The binder covered a surface of peptide methionine sulfoxide reductase B3 from Arabidopsis thaliana where several loops surround a patch of strands. Aromatic side chains made up much of this surface, with a pair of arginines in one of the loops. The binder was a helical miniprotein of 81 residues. All structures and effects on binding described here came from computation, and none was measured.

Target sequence: DSICLSSGVASTVAMAAPGSVQKGDEEWRAILSPEQFRILRQKGTEYPGTGEYVNFDKEGVYGCVGCNAPLYKSTTKFNAGCGWPAFFEGIPGAITRTTDPDGRRIEINCATCGGHLGHVFKGEGFATPTDERHCVNSVSLKFTPAASSL

Starting design: QSLKEKKELWDKILDIQKKLAYSPYIEKLEEDPEFKKAMDFLVEEIEIPGPPARMKKEQFEKMLKAYKILEKFAKEVEKLQ

The two are predicted to dock like this:
């Protein structure tokens, strides 16, 4: 069974319905690079400091690289000093959470397709509205600039 | 170990992981179980919350061991240039 089953039978919010994009592994491999597949579908983690968006500061929206669902606005991005892009809040309804089997971390996923994004941490004392750190793989994301792209 | 020593190890780990990740040999390195194990362990330890000051003695020692393994591999790839 290669289909994404992290679905998705949740009540809808303003975004695409949870689980509304379901593809098998072969379908995902056809549209994702090997590294994107490893991270988005196989729960890999990019090496720290290597991601396109670690020090990226342009205005716009970060979407899921697999299904293009909007996930984070640039206005929630902050410098956590950790080697991965960090956001203090996802777009409402865009992110789901699951505790890892070992209990150490809380996985975050694209609600639309179940793609692995990274982990979220709470209570670290950052001066942000939520005191949460969505620690997200750049490889899971695709940035779309704000409309005034000049 | 002091806060300064913990911070220095933290920075060294970030530096060496980035260096190895950008190596043209990274895919070959990932085939080596010793490399893979050390690298994966350190990726997780850097991600988990807490400033370097929260690093306990046992954790510091494990991270230092893993760092030295990566340092060995870094020297090996330098020879392949």
């Amino acid at each position: 069974d290669s289909i994404c089953l992290s679905s998705g039978v949740a009540s809808t919010v303003a975004m695409a319905a949870p689980g509304s994009v379901q593809k098998g592994d072969e379908e995902w491999r056809a549209i994702l690079s090997p590294e994107q597949f490893r991270i988005l579908r196989q729960k890999g983690t990019e090496y720290p400091g290597t991601g396109e968006y670690v020090n990226f500061d342009k205005e716009g929206v970060y979407g899921c690289v697999g299904c293009n669902a909007p996930l984070y606005k640039s206005t929630t991005k902050f410098n956590a000093g950790c080697g991965w892009p960090a956001f203090f809040e996802g777009i409402p309804g865009a992110i789901t959470r699951t505790t890892d089997p070992d209990g150490r971390r809380i996985e975050i996923n694209c609600a639309t397709c179940g793609g692995h994004l990274g982990h979220v941490f709470k209570g670290e004392g950052f001066a942000t509205p939520t005191d949460e750190r969505h620690c997200v793989n750049s490889v899971s994301l695709k940035f779309t600039p704000a409309a005034s792209s000049l | 170990q002091s806060l300064k020593e913990k911070k220095e190890l933290w920075d060294k780990i970030l530096d060496i992981q980035k260096k190895l990740a950008y190596s043209p040999y990274i895919e070959k390195l990932e085939e080596d179980p010793e490399f893979k194990k050390a690298m994966d362990f350190l990726v997780e330890e850097i991600e988990i919350p807490g400033p370097p000051a929260r690093m306990k003695k046992e954790q510091f020692e494990k991270m230092l061991k893993a760092y030295k393994i990566l340092e060995k591999f870094a020297k090996e790839v330098e020879k392949l240039q």

At the start, the binder's Ala21, Ile26, Met39 and Val43 gathered around target Tyr47, to which binder Glu30 made a hydrogen bond. The third helix laid Val43, Ile46 and Glu47 against target Trp84, while its Glu44 and Glu45 formed salt bridges with target Arg104. Each mutant was made from the working design, meaning the best binder up to that point, and compared with it. All changes were in the binder, and residues belong to it unless marked as the target's.

The first mutant combined methionine 39 to leucine, glutamate 47 to leucine and proline 49 to arginine, and its predicted effect was neutral. Leu39 still touched target Tyr47. Leu47 gave up the salt bridge to target Arg105 and the hydrogen bond to target His119, but stayed against the target's Trp84, Phe121 and Cys135. Trp10 gained contacts with target Gly81 and Cys82, which may have offset the losses. The starting design was retained.

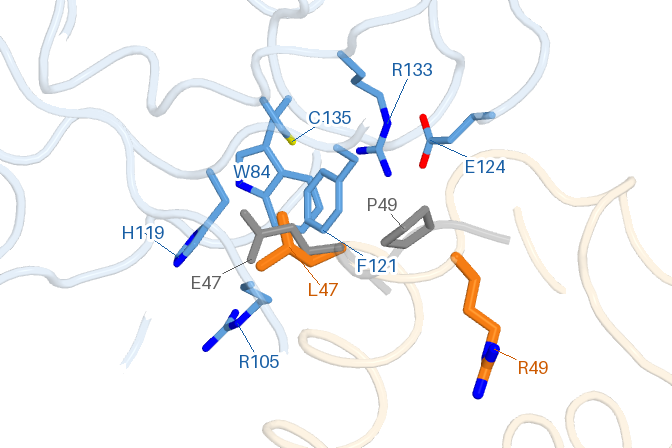
Glutamate 47 to leucine and proline 49 to arginine, with old side chains in gray, new ones in orange, and target residues including Trp84, Arg105 and His119 in blue. Dashes in these pictures mark polar contacts in a single prediction; the text counts only contacts that most of the models share.

Changing tyrosine 22 to leucine was predicted to stabilize the complex slightly. The tyrosine, in the first helix, had rested on target Thr50 and hydrogen-bonded to its backbone, whereas the leucine found no lasting partner in this model. Trp10 meanwhile gained a hydrogen bond to the backbone of target Gly81 and a contact with target Cys82, so the smaller residue may have let the helix settle differently. This mutant became the working design.

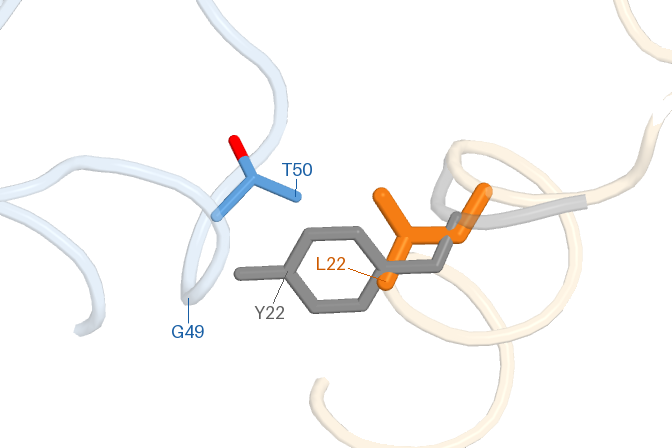
Tyrosine 22 to leucine, with target Gly49 and Thr50.

Isoleucine 48 to tyrosine was expected to leave affinity about the same. The isoleucine, in the third helix, had touched target Arg105 and Phe121, and the tyrosine kept only the latter. An aromatic ring apparently fitted here without offering an advantage, and it was not kept.

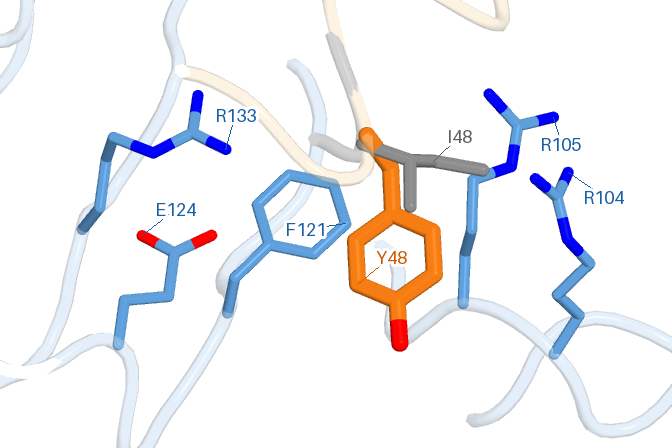
Isoleucine 48 to tyrosine, near target Arg105 and Phe121.

Together, lysine 6 to arginine, isoleucine 16 to leucine and leucine 64 to lysine had a neutral predicted effect. These positions, in the first and fourth helices, had no persistent contact with the target before or after. Some contacts shifted elsewhere, and the working design stayed as it was.

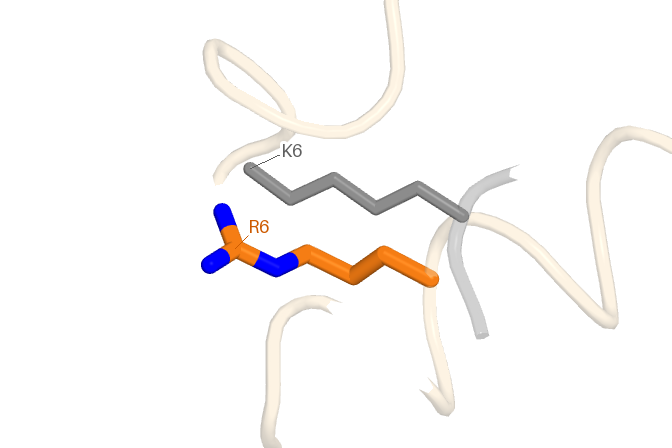
Lysine 6 to arginine, with no target residue near enough to draw.

Glutamate 44 to tyrosine was predicted to destabilize the complex. In the working design, the glutamate formed salt bridges with target Arg104 and Arg105, although it also lay near the like charge of target Asp102. The tyrosine hydrogen-bonded to target Asp102 and Arg104 and leaned on both arginines. These contacts probably did not repay the loss of a negative charge, and the change was dropped.

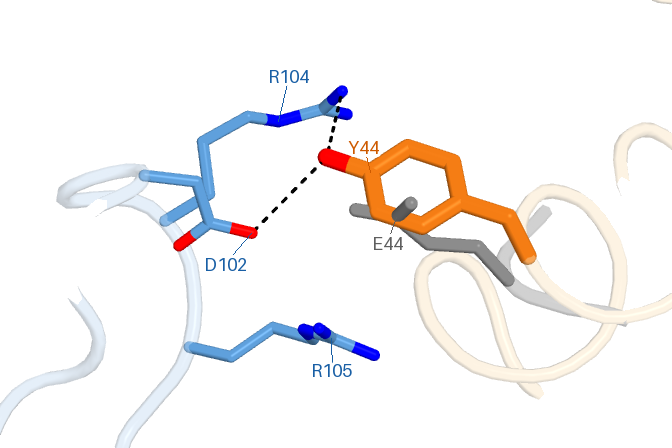
Glutamate 44 to tyrosine, beside target Asp102, Arg104 and Arg105.

A mutant carrying tryptophan 10 to tyrosine, glutamate 44 to aspartate and isoleucine 46 to tyrosine was expected to reduce affinity greatly. Trp10 had engaged target Gly81 and Cys82, Glu44 the target's arginine pair, and Ile46 target Trp84. The mutant could not be placed reliably on the target, so there were no new contacts to interpret and no single change to blame. It was discarded.

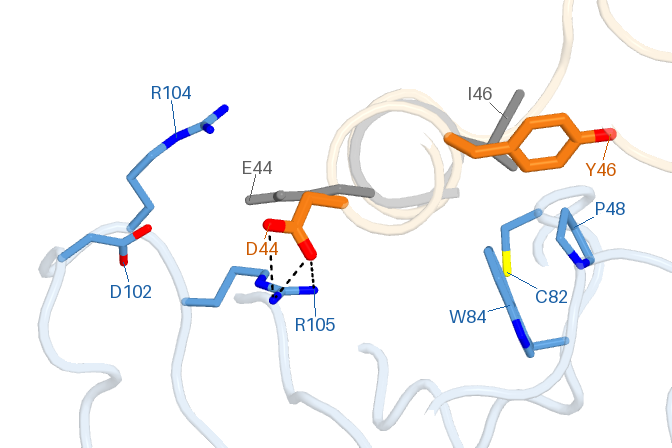
Glutamate 44 to aspartate and isoleucine 46 to tyrosine, with target Trp84, Arg104 and Arg105.

For proline 51 to lysine with leucine 64 to lysine, the predicted effect was slightly positive. Position 51, in the loop after the third helix, touched target Phe126 with either side chain, and position 64 stayed out of the interface. Replacing proline frees the backbone, but the contacts themselves did not explain the gain. Both changes entered the working design.

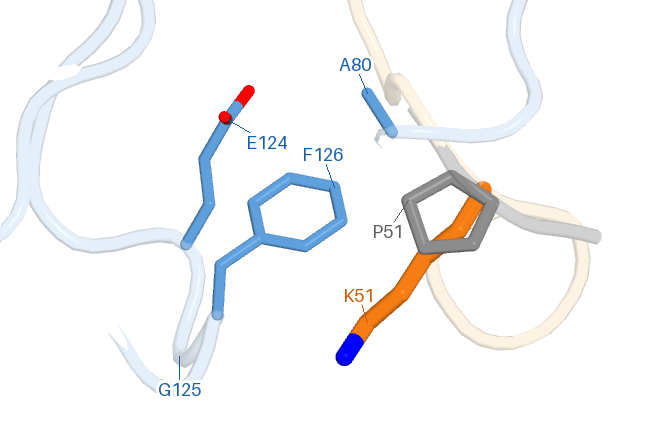
Proline 51 to lysine, near target Glu124, Gly125 and Phe126.

The combination of lysine 36 to arginine, lysine 51 to glycine and arginine 54 to glutamine had a negative predicted effect. Gly51 lost target Phe126 and only grazed target Ala80 and Gly81. Gln54 hydrogen-bonded to the backbone of target Glu124, a residue the arginine had rested against, and position 36 had no partner either way. Salt bridges from Glu44 to target Arg105 and from Glu45 to target Arg104 also disappeared. Any of these losses may have contributed, and the mutant was set aside.

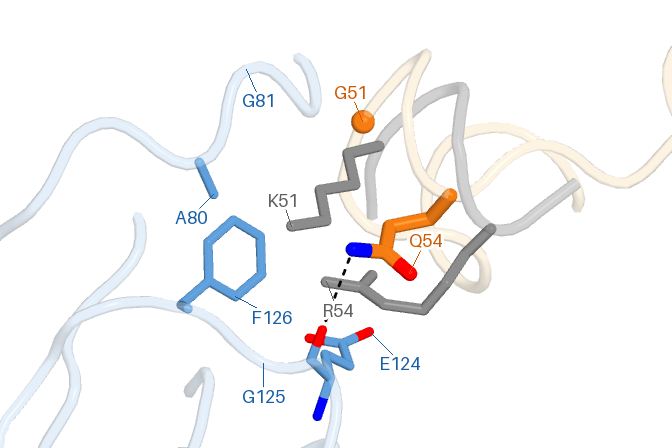
Lysine 51 to glycine and arginine 54 to glutamine, with target Ala80, Glu124 and Phe126.

Isoleucine 48 to tyrosine, arginine 54 to phenylalanine and phenylalanine 60 to tyrosine were together predicted to leave the complex about as stable as before. Tyr48 kept target Phe121 but lost target Arg105 and a backbone hydrogen bond to target Arg133. Phe54 lay against target Glu124 as the arginine had, while position 60 remained outside the interface. None was carried forward.

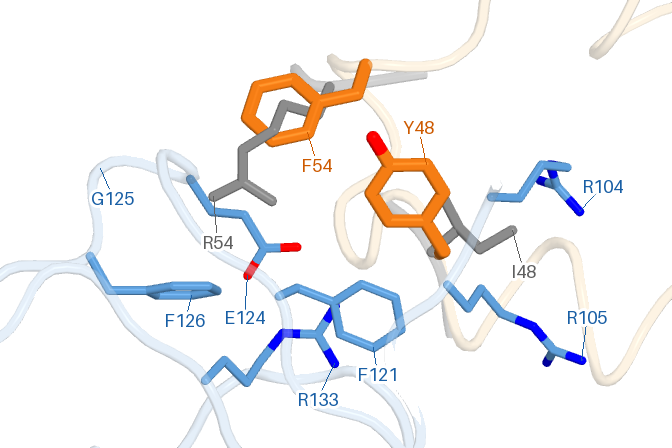
Isoleucine 48 to tyrosine and arginine 54 to phenylalanine, with target Arg105, Phe121 and Glu124.

Pairing isoleucine 26 to alanine with arginine 54 to phenylalanine was expected to reduce affinity. Ala26, in the second helix, no longer reached target Tyr47, while Phe54 again preserved the contact with target Glu124. Since Phe54 had been tolerated in the previous mutant, lost hydrophobic cover on the target's tyrosine was the likelier cause, though the alanine was not tested alone. The pair was rejected.

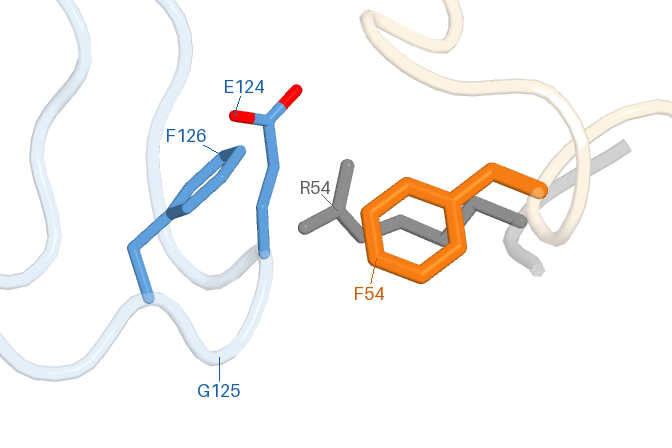
Arginine 54 to phenylalanine, beside target Glu124, Gly125 and Phe126.

Lysine 18 to methionine with valine 43 to leucine was predicted to destabilize the complex strongly. Met18 kept target Gly49 and added target Thr50. Leu43 stayed on target Tyr47 and Trp84 but exchanged target Thr45 for target Pro48. Such modest shifts did not account for so large an effect. The longer leucine may have fitted poorly against the aromatic rings, but the methionine could not be excluded, and neither was kept.

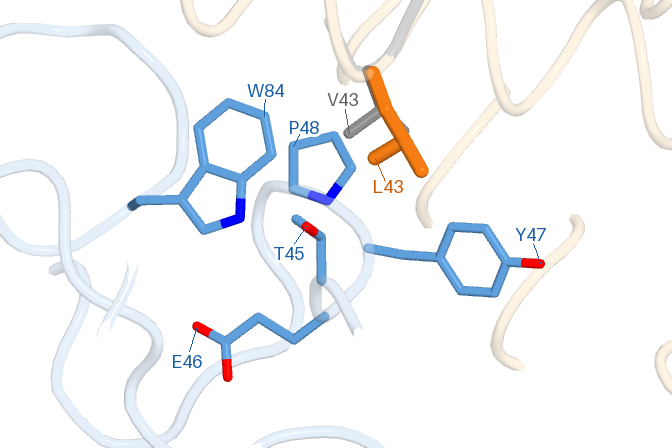
Valine 43 to leucine, among target Thr45, Tyr47, Pro48 and Trp84.

With glutamate 44 to aspartate, isoleucine 46 to tyrosine and arginine 54 to asparagine, the predicted effect was neutral. The shorter Asp44 lost its salt bridges, Tyr46 maintained contact with target Cys82 and Trp84, and Asn54 only brushed target Glu124. A nearby negative charge may therefore have sufficed at position 44. The working design was unchanged, but tolerance of Asp44 and Tyr46 here cast suspicion on the replacement of Trp10 in the earlier mutant that shared them, although the backgrounds differed.

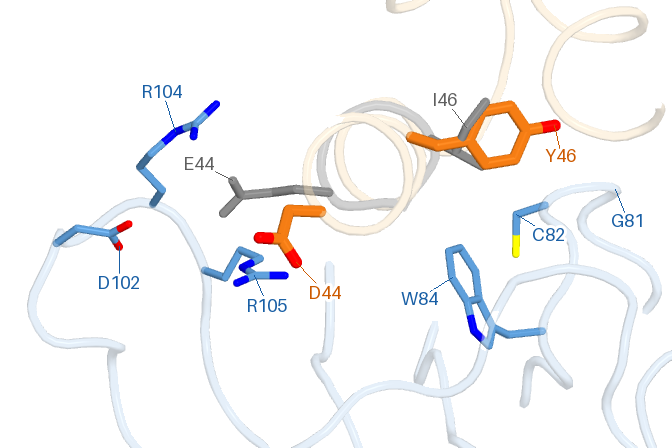
Isoleucine 46 to tyrosine and glutamate 44 to aspartate, with target Cys82, Trp84 and Arg105.

Lysine 6 to arginine, glutamate 27 to lysine and proline 49 to leucine were jointly expected to enhance affinity greatly. Positions 6 and 27 made no stable contact, and Leu49, like the proline, only skimmed target Glu124 and Arg133. Elsewhere, Ile48 gained target Arg104 and Val43 lost target Thr45, which hardly explained the result. Removing a proline from the third helix or reversing a surface charge might have helped, but neither was isolated. All three changes passed into the working design.

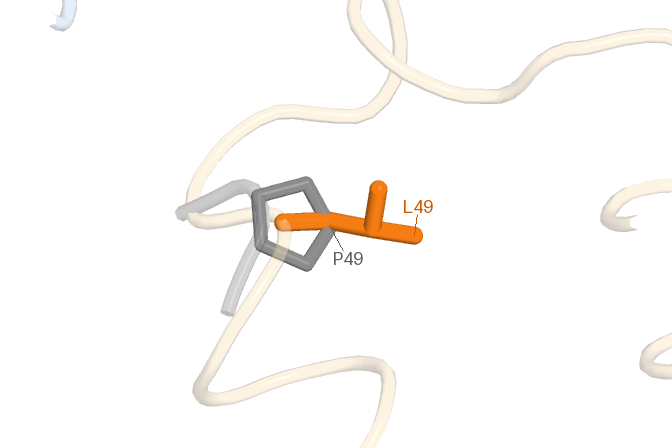
Proline 49 to leucine, with no target residue close enough to be shown.

The predicted effect of glutamine 17 to tryptophan with glutamate 47 to alanine was strongly negative. Trp17 kept target Pro48 and added target Tyr47. Ala47 retained target Trp84 and the backbone hydrogen bond to target Arg133, but lost the target's Arg105, His119 and Phe121. Emptying this site was a plausible cause, although the bulky Trp17 may have shared responsibility. The mutant was not adopted.

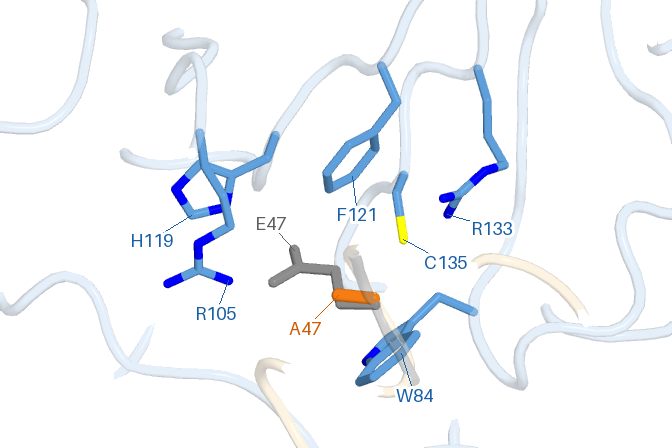
Glutamate 47 to alanine, with target Trp84, Arg105, His119 and Phe121.

Lysine 51 to leucine was predicted neither to stabilize nor to destabilize the complex appreciably. The lysine had by now acquired a hydrogen bond to the backbone of target Glu124. Leucine lost that bond but still lay against target Phe126, suggesting that the bond was dispensable. Lys51 remained.

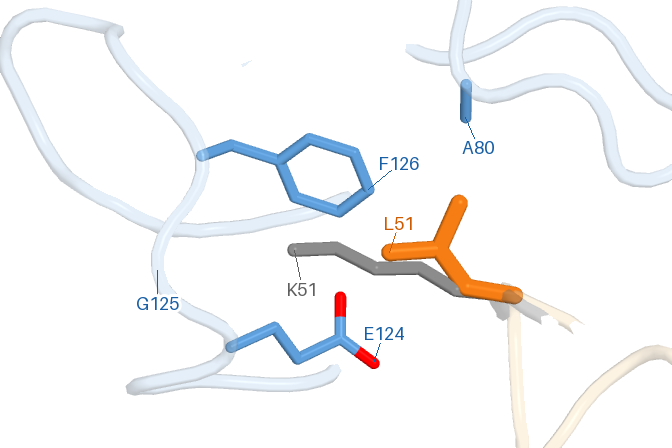
Lysine 51 to leucine, near target Glu124 and Phe126.

Changing isoleucine 48 to tryptophan left the expected affinity about level. The large ring touched target Arg104, Arg105 and Phe121, just as the isoleucine had, while Glu44 lost its salt bridge to target Arg105. As with tyrosine, extra bulk seemed to be accommodated without benefit, and Ile48 stayed.

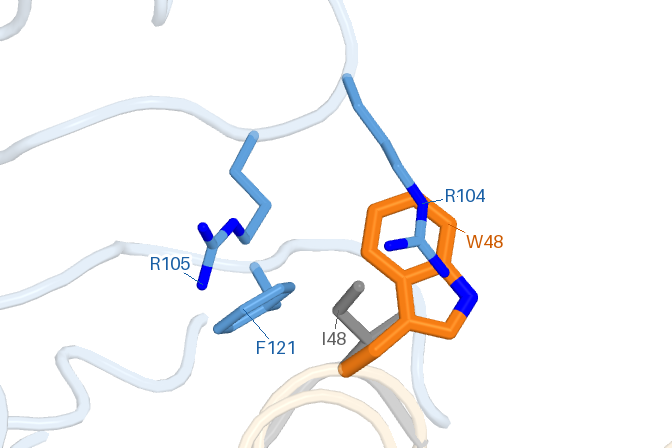
Isoleucine 48 to tryptophan, beside target Arg104, Arg105 and Phe121.

On its own, glutamate 47 to isoleucine was expected to reduce affinity. The isoleucine sat against target Trp84, Phe121 and Cys135, but could neither hydrogen-bond to target His119 nor pair with target Arg105, which Glu44 also released. These polar losses probably mattered. Because leucine had been tolerated in the first mutant, side-chain shape or the accompanying changes may have mattered too. The glutamate was retained.

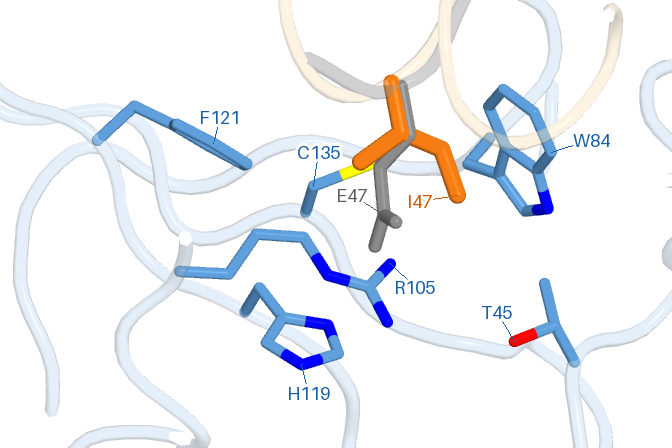
Glutamate 47 to isoleucine, among target Trp84, His119, Phe121 and Cys135.

For glutamate 47 to tryptophan, the predicted effect was neutral. The tryptophan lost the salt bridge to target Arg105 but preserved the hydrogen bonds to target His119 and Arg133. It also kept the aromatic neighbors and spread onto the target's Thr45, Gly118, Cys135 and Val136. Wider contact may have compensated for the missing charge, but the change was not taken up.

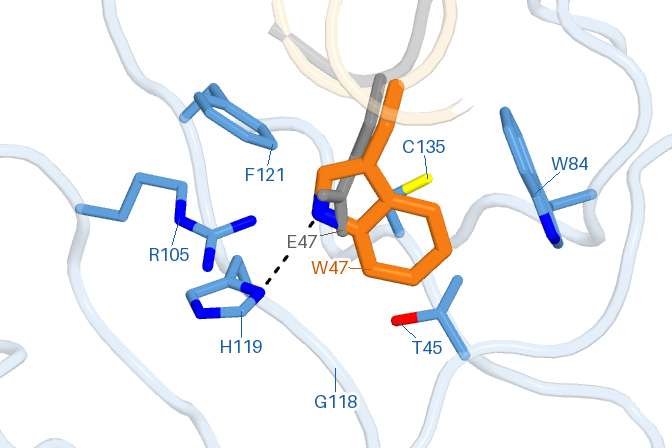
Glutamate 47 to tryptophan, with target Thr45, Trp84, His119, Phe121 and Cys135.

Glutamate 44 to aspartate, isoleucine 46 to phenylalanine and lysine 51 to glycine were together expected to make little difference to affinity. Asp44 kept a salt bridge to target Arg105 but not to target Arg104, and Phe46 held target Trp84 while losing target Cys82. Gly51 lost its hold on the target, suggesting that contact with target Phe126 was not essential in this background. The working design stood.

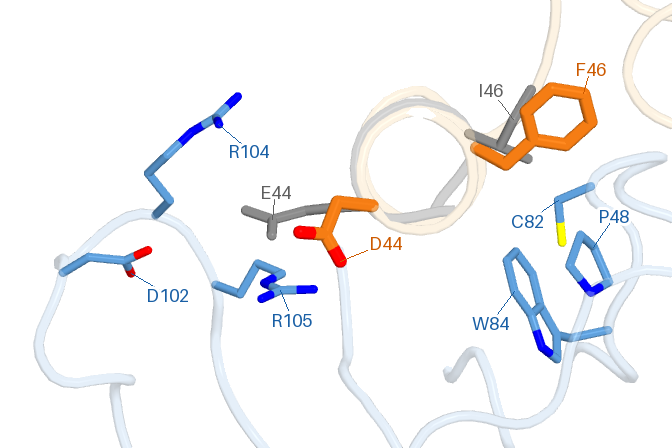
Glutamate 44 to aspartate and isoleucine 46 to phenylalanine, with target Cys82, Trp84, Arg104 and Arg105.

The best design overall carried lysine 6 to arginine, tyrosine 22 to leucine, glutamate 27 to lysine, proline 49 to leucine, proline 51 to lysine and leucine 64 to lysine. Together these were predicted to stabilize the complex greatly relative to the start, and the interface was modelled with confidence.

Final design: QSLKERKELWDKILDIQKKLALSPYIKKLEEDPEFKKAMDFLVEEIEILGKPARMKKEQFEKMKKAYKILEKFAKEVEKLQ

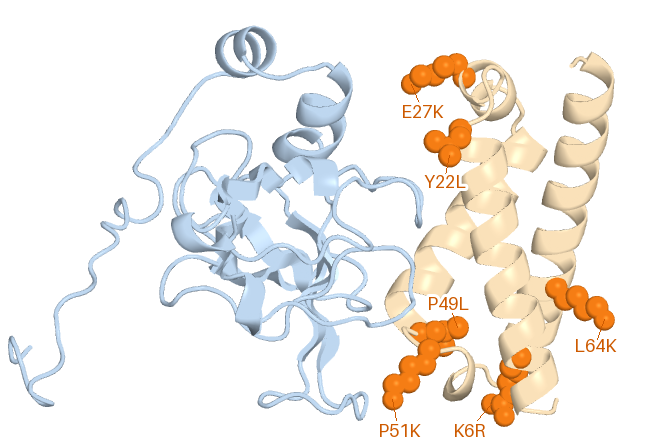
The whole final complex, with the target in pale blue, the binder in pale orange and the side chains that differ from the start as orange spheres.

The predictions favored a binder that surrounded target Tyr47 with nonpolar side chains at positions 21, 26, 39 and 43, with a hydrogen bond from Glu30. Along the first helix, Trp10 met target Gly81 and Cys82, while Leu14, Gln17, Lys18 and Leu22 followed the target loop from Pro48 to Thr50. On the third helix, they favored an acidic residue at 44 near the target's arginines, and accepted either isoleucine or an aromatic residue at 46 and 48. Position 47 was well served by glutamate or tryptophan, both of which reached target Trp84 and Phe121 and hydrogen-bonded to target His119. Loop position 51 accepted lysine or leucine against target Phe126.

The clearest things to avoid, by these predictions, were tyrosine at 44 and isoleucine at 47. Tyrosine at 10, alanine at 26 or 47 and leucine at 43 were also suspect, though each appeared only alongside other changes. The largest predicted gain came from positions with little or no direct contact, and two of the favorable mutants replaced a proline, at 49 or 51. The predictions thus favored preserving the central contacts while varying the residues around them.